# Mutating an antibody Fv against a DUF4156 domain-containing protein

Target, a DUF4156 domain-containing protein from Burkholderiaceae bacterium: MKKPTKLLLGLMCATPLVASAVTHYTVAHTRIHGQDVIIFPVSGKMKAVPSSDKEALVRGLTRCANSAGLSGRAVIAWPNHNGTVGAYGPKKVIPHFETINMNWVTQRVNKKLACD

Starting Fv, numbered sequentially along each chain: VH: DVQLQESGPSLVKPSQTLSLTCSVTGDSDTNDSWSWIRKFPGNRLEYMGYVIMNIYKVYNPSLKSRISITRDTSKNQYYLDLNSVTTEDTATYYCANDYGDYWGQGTLVTVSA VL: DIVLTQSPATLSVTPGNSVSLSCRASQSIEDDLHWYQQKSHESPRLLIKYASKLASGIPSRFSGSGSGTDFTLSINSVETEDFGMYFCQQEYSSPFTFGGGTKLEIK

Computed backbone of the complex, before any changes:
Amino acid sequence: MKKPTKLLLGLMCATPLVASAVTHYTVAHTRIHGQDVIIFPVSGKMKAVPSSDKEALVRGLTRCANSAGLSGRAVIAWPNHNGTVGAYGPKKVIPHFETINMNWVTQRVNKKLACD
Amino acid sequence: DVQLQESGPSLVKPSQTLSLTCSVTGDSDTNDSWSWIRKFPGNRLEYMGYVIMNIYKVYNPSLKSRISITRDTSKNQYYLDLNSVTTEDTATYYCANDYGDYWGQGTLVTVSA
Amino acid sequence: DIVLTQSPATLSVTPGNSVSLSCRASQSIEDDLHWYQQKSHESPRLLIKYASKLASGIPSRFSGSGSGTDFTLSINSVETEDFGMYFCQQEYSSPFTFGGGTKLEIK
């Protein structure tokens, strides 16, 4: 007569959440101008990412880092081709990144972090 | 010292999913980005998308609903999935590293009934 | 999308002579422009990065110049192995885009 194939309930138990890969980061958790920060070194291609997307990314990385017990706010940092560092994060700490190179960041890497 | 190689089917039927693998050998960098680029007949190149450390994925808007780029760090492999292909997806497919100085050899994929 | 317009479409040259290839962007891309060579049956090969930075292993007869919207690839004293396609590519804004190419061929 009519034979429904159903979609039992799959929506609630949506396997996509289970299929999400855990991503591992090596980060510098440190303090700049009295602000705890978690610095995520990333590809220079990040320069081309819109600021609104960088903001959303930094908020998500902050939540992940804080859930893992790392205090502060995330900063993403990338190498520019002229040796300077691009950065996005708390306004208070950004001027510091105008004074360093990526070696400053990589030498301060001290934590491993797993995020969903 | 990095080498990239694409692998996957050379012939795919319309409406199927095209799945390609990029295998990376030599020194790998967990902070790099990886890209997929294709070349159509007639020498037109299209940047399909890239991923930055698996934290940010950028897809060409012309492909956004059909494309997925993923990574398996345990095998040092990168994957391209392109859903619902048509004959207009016939192209040579390349993977490339962050700086664009290492490309795979390319794999021709023909979409034909 | 940022459109890159390459000219000429085809450039015929006698080996030993010098040439310049043009790439024009539809908006300023600062210096985020790269040049690739692709010979028949080969993968693209990076020549110039960031408008003017010679890639590793590339002969010094290749050079790049320009910023903003107008870019030039120069080849001094063209050699027979230089014939093939040349593409510019911008990395300023997503989606990244390529020019239509210039074919360099023997005169």
């Amino acid at each position: 007569m009519k034979k429904p194939t159903k979609l039992l309930l799959g929506l609630m138990c949506a396997t996509p959440l289970v299929a999400s890969a855990v991503t591992h980061y090596t980060v510098a958790h440190t303090r700049i101008h009295g602000q705890d920060v978690i610095i995520f070194p990333v590809s220079g291609k990040m320069k081309a990412v819109p600021s609104s997307d960088k903001e959303a990314l930094v908020r998500g990385l902050t939540r992940c880092a804080n859930s893992a017990g790392l205090s502060g706010r995330a900063v993403i940092a990338w190498p520019n081709h002229n040796g300077t560092v691009g950065a996005y994060g708390p306004k208070k700490v950004i001027p510091h990144f105008e004074t360093i190179n990526m070696n400053w960041v990589t030498q301060r890497v001290n934590k491993k972090l797993a995020c969903d | 010292d990095v080498q990239l190689q694409e692998s996957g089917p050379s012939l795919v039927k319309p409406s199927q999913t095209l799945s390609l693998t990029c295998s990376v050998t030599g020194d790998s960098d967990t902070n790099d980005s990886w890209s997929w680029i294709r070349k159509f007949p007639g020498n037109r190149l299209e940047y399909m998308g890239y991923v930055i450390m698996n934290i940010y994925k950028v897809y060409n808007p012309s492909l956004k609903s059909r494309i997925s780029i993923t990574r398996d760090t345990s095998k040092n492999q990168y994957y391209l999935d392109l859903n619902s292909v048509t004959t207009e997806d016939t192209a040579t497919y390349y993977c490339a590293n962050d700086y664009g100085d290492y490309w795979g050899q390319g794999t021709l994929v023909t979409v034909s009934a | 999308d940022i459109v890159l317009t390459q000219s000429p479409a085809t450039l015929s040259v006698t080996p030993g002579n010098s040439v310049s290839l043009s790439c024009r962007a539809s908006q300023s891309i600062e210096d985020d422009l790269h040049w690739y060579q692709q010979k028949s049956h080969e993968s693209p090969r990076l020549l110039i990065k960031y408008a003017s930075k010679l890639a590793s292993g590339i002969p010094s007869r290749f050079s790049g110049s320009g910023s903003g919207t107008d870019f030039t690839l120069s080849i001094n004293s063209v050699e027979t192995e230089d014939f093939g396609m040349y593409f510019c590519q911008q990395e300023y804004s997503s989606p990244f885009t390529f020019g239509g190419g210039t074919k360099l061929e023997i005169k």

All structures and binding effects described here were computed, and however plausible, none was measured.

## Mutant 1: VH D98E

VH D98E, in CDR-H3, left predicted binding unchanged, so the starting design stayed the reference. Asp98 had hydrogen-bonded to target Ser43 and Lys45 and formed a salt bridge with the lysine. The longer glutamate kept the hydrogen bonds and lost the bridge, but leaned against Ser43 and bonded to the Gly44 backbone, perhaps an even exchange.

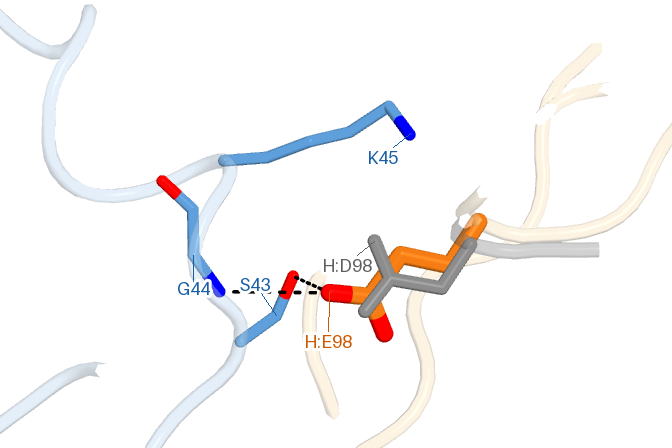
VH D98E beside target Ser43, Gly44 and Lys45, with the old side chain gray, the new one orange and the target's residues blue. These views use one predicted model apiece and draw its polar contacts as dashes; the description keeps to bonds found in a majority of the models.

## Mutant 2: VL F96W

In CDR-L3, VL F96W was expected to reduce affinity and was dropped. Phe96 had rested against target Lys45 and Ala48, whereas tryptophan met only Lys45. VH Tyr50 also lost its packing against that lysine, while VH Asp98 gained some. The larger ring probably crowded the residues around Lys45.

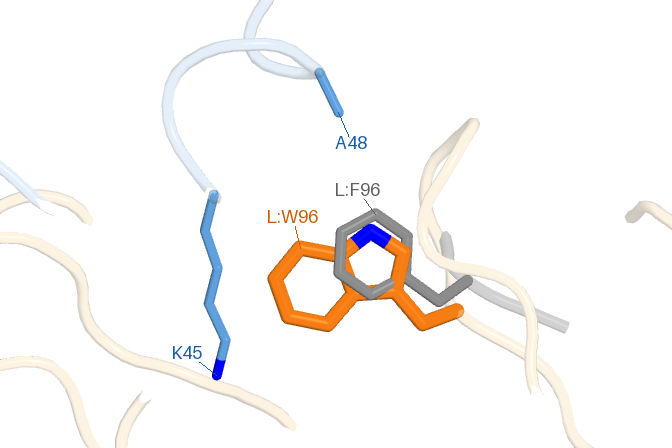
VL F96W with target Lys45 and Ala48.

## Mutant 3: VL S93G

Predicted binding was unaffected by VL S93G in CDR-L3, and the reference stood. Serine and glycine alike only grazed target Ala48, suggesting that the hydroxyl contributed little.

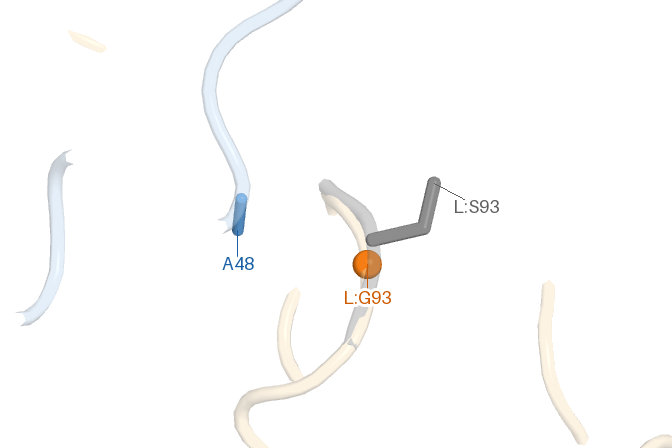
VL S93G near target Ala48.

## Mutant 4: VH D29N and I52L

Together, VH D29N in CDR-H1 and VH I52L in CDR-H2 improved predicted binding, and this mutant became the reference. Asp29 had made no lasting target contact, and the neutral asparagine just brushed target Thr26. Leu52 lay against target Lys45 and Met46, as isoleucine had.

The clearer changes were next door: VH Asn31 gained a hydrogen bond to the Thr26 backbone, and VH Met53 gained packing against Met46. Both loops may have settled more closely onto the target, but neither mutation was tested alone, so the credit belonged to the pair.

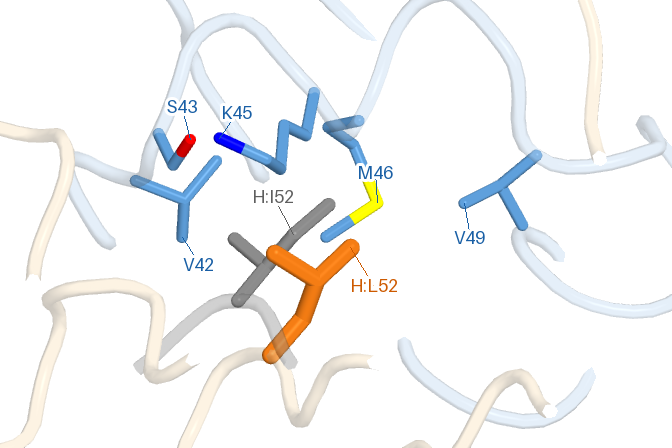
VH I52L among target Val42, Ser43, Lys45, Met46 and Val49.

## Mutant 5: VH Y50E

With VH Y50E in CDR-H2, predicted binding was greatly reduced, and the mutation was discarded. Tyr50 had packed against target Lys45. Glutamate kept that contact and added a salt bridge, while VL Asp31 lost its packing against target His81.

The contacts alone did not account for so large a drop. Lys45 already had acidic partners in VH Asp98 and VL Glu91, so another carboxylate may have cost more in repulsion and lost hydration than it returned, besides removing an aromatic wall.

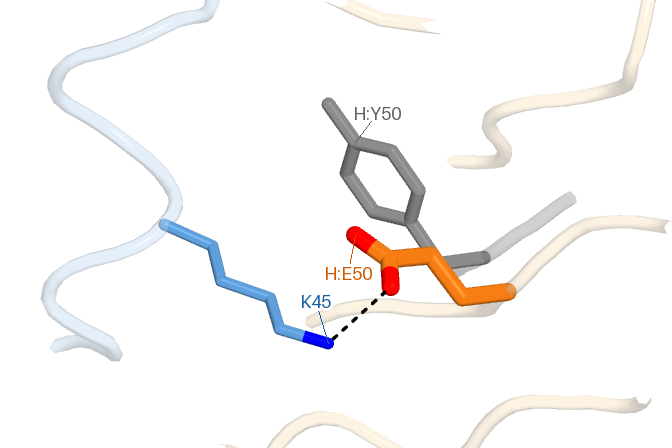
VH Y50E next to target Lys45.

## Mutant 6: VH M53W

VH M53W, in CDR-H2, reduced predicted binding and was not kept. In the reference, Met53 reached into a hydrophobic pocket of target Tyr25, Phe40, Val42, Met46, Leu61 and Ile76, with its backbone hydrogen-bonded to Tyr25. Tryptophan missed Phe40 and Ile76, the backbone bond moved to target Thr23, and VH Leu52 came away from target Lys45. The rigid indole seemed too bulky to sit there without shifting the loop.

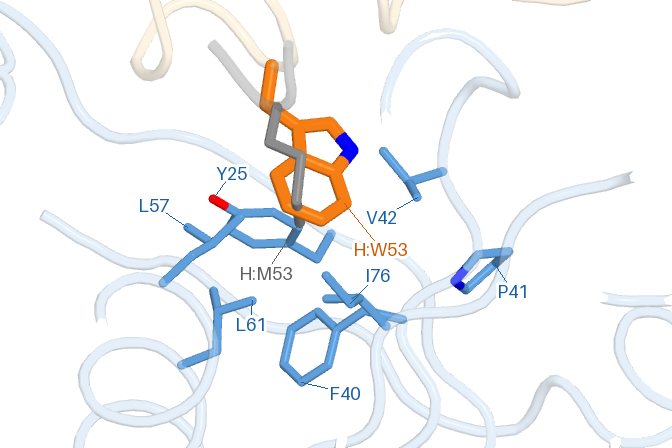
VH M53W with target Tyr25, Phe40, Pro41, Val42, Leu57, Leu61 and Ile76.

## Mutant 7: VH T30D

The CDR-H1 mutation VH T30D was expected to enhance affinity and joined the reference. Thr30 had hydrogen-bonded to the backbone of target His24. Aspartate kept that bond, added a main-chain to main-chain bond with the same residue, and packed against target Thr23 and Tyr25. Elsewhere, VH Asp98 gained packing against target Ser43, and VH Asn54 lost it against Thr23. Closer pairing of the loop with this target strand was the likeliest source of the gain.

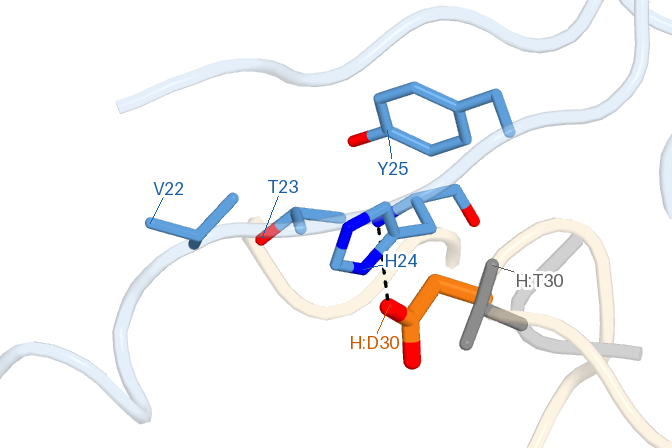
VH T30D alongside target Val22, Thr23, His24 and Tyr25.

## Mutant 8: VL F96L

Predicted binding held steady with VL F96L in CDR-L3, which was not adopted. Leucine gave up the phenyl ring's contact with target Ala48 and only skimmed Lys45. The salt bridges from VL Glu30 and Asp32 to target Lys47 also disappeared, as did the packing of VH Tyr56 against target Leu57. Why these losses cost so little was unclear. Set beside F96W, the result suggested that position 96 tolerated shrinking better than growing.

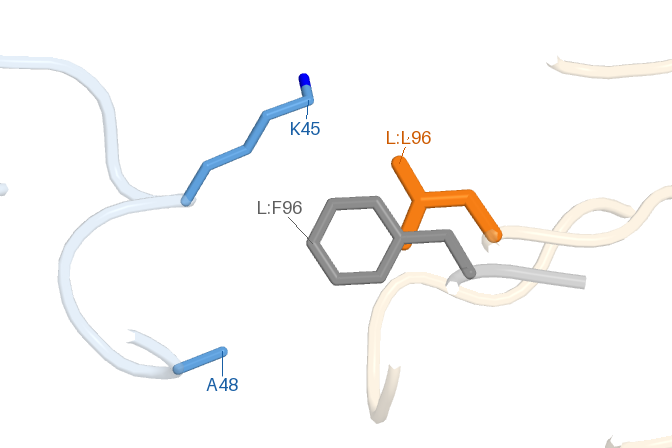
VL F96L with target Lys45 and Ala48.

## Mutant 9: VL Y50N

VL Y50N, in CDR-L2, made no appreciable difference to predicted binding, so tyrosine stayed. Its ring had lain against target His81; asparagine kept the contact and added a hydrogen bond. VL Asp32 also packed against and bonded to His81, and VH Asp98 regained its salt bridge with target Lys45. The new polar contacts may only have compensated for the lost ring.

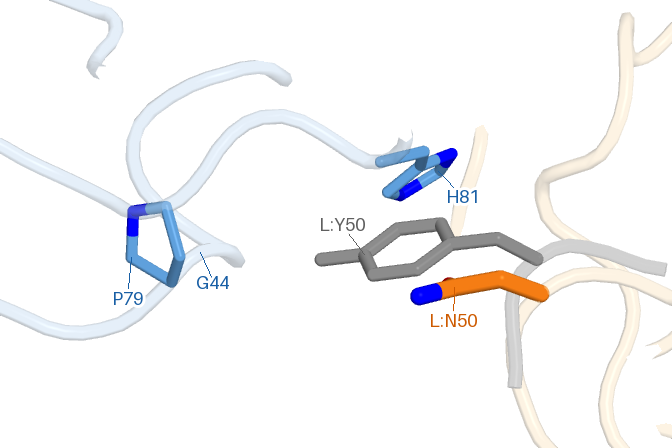
VL Y50N near target Gly44, Pro79 and His81.

## Mutant 10: VL D31Y

Predicted binding was improved by VL D31Y in CDR-L1, making this mutant the reference. Asp31 had both touched and hydrogen-bonded to target His81, and tyrosine kept only the packing. Across the interface, VH Asp98 traded its packing against target Ser43 for the salt bridge with Lys45.

That bridge had also returned in mutant 9 without benefit. More plausibly, a broad ring suited the histidine and was cheaper to strip of water than a carboxylate.

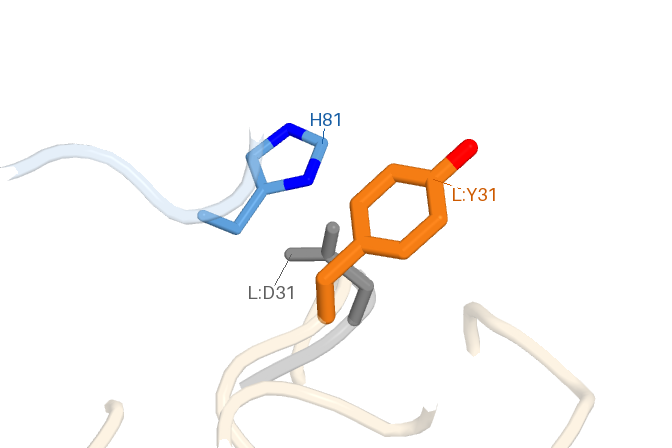
VL D31Y beside target His81.

## Mutant 11: VH M53L and I55V

Combining VH M53L and I55V in CDR-H2 left predicted binding about level, and neither was retained. Leu53 kept the backbone bond to target Tyr25 and the packing against Tyr25, Val42 and Met46, but fell short of Phe40, Leu61 and Ile76. Ile55 had rested on target Leu57, whereas valine only brushed Leu57 and Tyr25.

VH Asp98 lost its salt bridge with target Lys45. New contacts may have offset these losses: VH Asn54 met target Thr23, and VH Tyr99 lay against target Gly44 and bonded to its backbone.

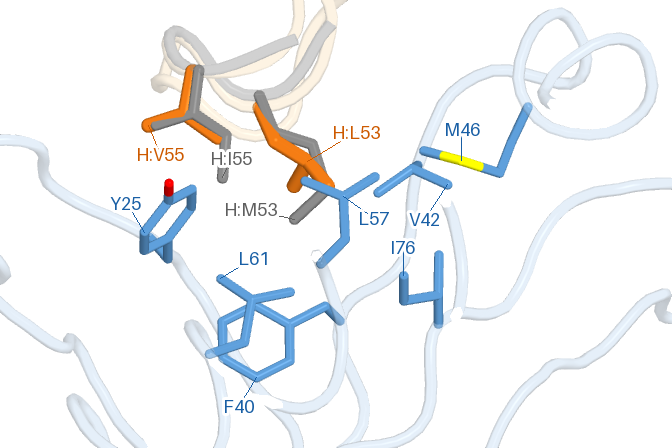
VH M53L and I55V with target Tyr25, Phe40, Val42, Met46, Leu57, Leu61 and Ile76.

## Mutant 12: VH L52M and VL F96Y

The pairing of VH L52M in CDR-H2 with VL F96Y in CDR-L3 was expected to reduce affinity, and both were set aside. Met52 matched leucine's contacts with target Lys45 and Met46, but neighboring VH Met53 lost touch with Met46 and Ile76. Tyr96 kept Lys45 and lost target Ala48, as tryptophan had. Crowding at VL 96 would fit the earlier mutants, though either mutation could have been responsible.

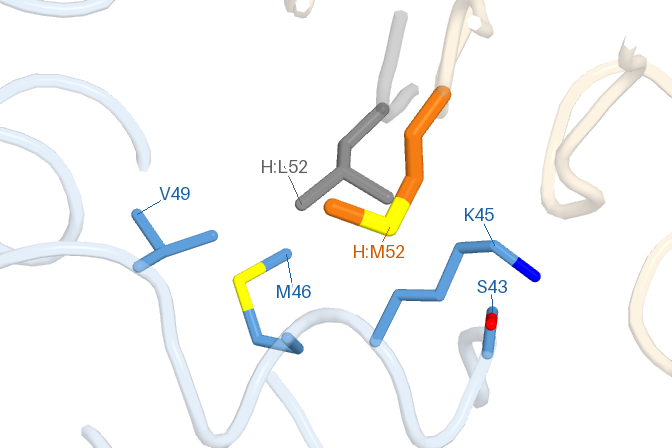
VH L52M among target Ser43, Lys45, Met46 and Val49.

## Mutant 13: VH M53L

On its own, VH M53L left predicted binding unchanged, and the reference kept methionine. Leucine again held the backbone bond to target Tyr25 and the contacts with Tyr25, Val42 and Met46, without reaching Phe40, Leu61 or Ile76. VH Asn54 gained packing against target Thr23. Filling the whole pocket apparently mattered less than fitting it with the backbone bond undisturbed, which tryptophan had not managed.

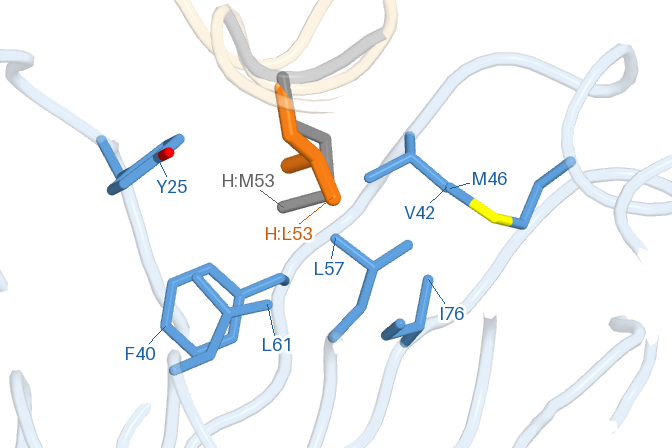
VH M53L with target Tyr25, Phe40, Val42, Met46, Leu57, Leu61 and Ile76.

## Mutant 14: VH I55V

No change in predicted binding followed from VH I55V alone, and it was not carried forward. Shorter by a carbon, valine exchanged isoleucine's packing against target Leu57 for glancing contacts with Leu57 and Tyr25. That packing therefore seemed a minor contribution.

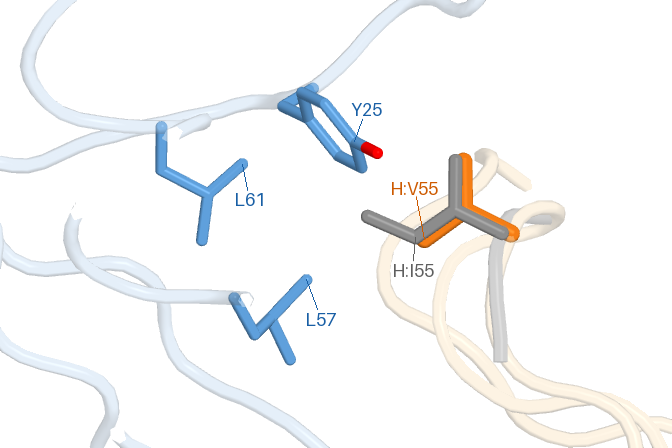
VH I55V near target Tyr25, Leu57 and Leu61.

## Mutant 15: VH M53L and K57I

VH M53L with VH K57I, both in CDR-H2, was expected to leave affinity much the same, so the reference stood. Leu53 repeated its reduced set of pocket contacts, and VH Asn54 again met target Thr23, while VH Asn29 lost a hydrogen bond to target Thr26. Neither lysine nor isoleucine at position 57 consistently reached the target, which probably explained why removing the charge mattered little.

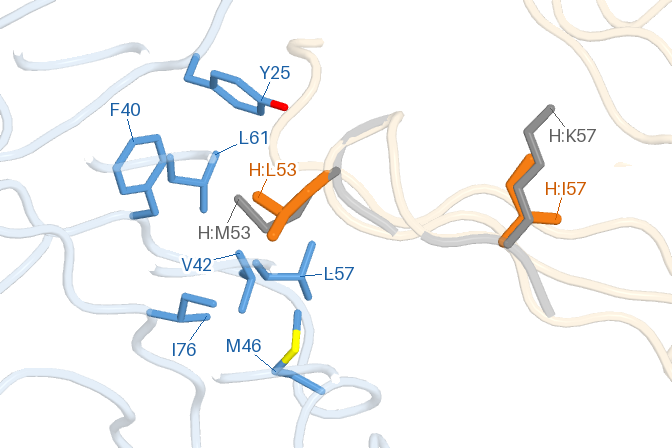
VH M53L and K57I, shown with target Tyr25, Phe40, Val42, Met46, Leu57, Leu61 and Ile76.

## The final design and what the target wants

The best design was mutant 10, carrying VH D29N, T30D and I52L with VL D31Y. Its predicted binding was greatly improved over the start, and its interface was modelled with confidence.

Final sequence: VH: DVQLQESGPSLVKPSQTLSLTCSVTGDSNDNDSWSWIRKFPGNRLEYMGYVLMNIYKVYNPSLKSRISITRDTSKNQYYLDLNSVTTEDTATYYCANDYGDYWGQGTLVTVSA VL: DIVLTQSPATLSVTPGNSVSLSCRASQSIEYDLHWYQQKSHESPRLLIKYASKLASGIPSRFSGSGSGTDFTLSINSVETEDFGMYFCQQEYSSPFTFGGGTKLEIK

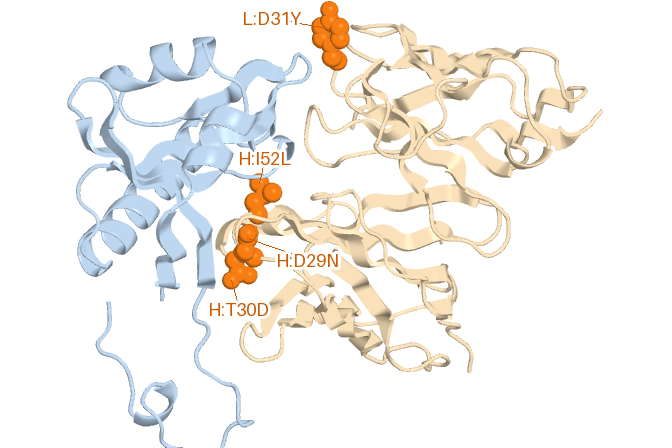
The whole final complex, with the target pale blue, the binder pale orange and side chains that differ from the start as orange spheres.

Along the target strand from Thr23 to Thr26, the predictions favored small polar side chains that hydrogen-bond, chiefly to the backbone: VH Asn29, Asp30 and Asn31. In the adjoining hydrophobic pocket they favored methionine or leucine at VH 53, flanked by the aliphatic Leu52 and isoleucine or valine at 55. VH Tyr56, never varied, covered target Val49, Asp53 and Leu57.

Target Lys45 was best served by nonpolar walls from VH Tyr50, VH Leu52 and VL Phe96, with charge supplied by VH Asp98 and VL Glu91. VL Glu30 and Asp32 paired with target Lys47, though those bridges appeared dispensable in one mutant. At target His81, tyrosine was preferred to aspartate at VL 31, while VL 50 accepted tyrosine or asparagine.

The predictions argued against tryptophan at VH 53, against rings larger than phenylalanine at VL 96, and most strongly against trading VH Tyr50 for glutamate, even for an extra salt bridge.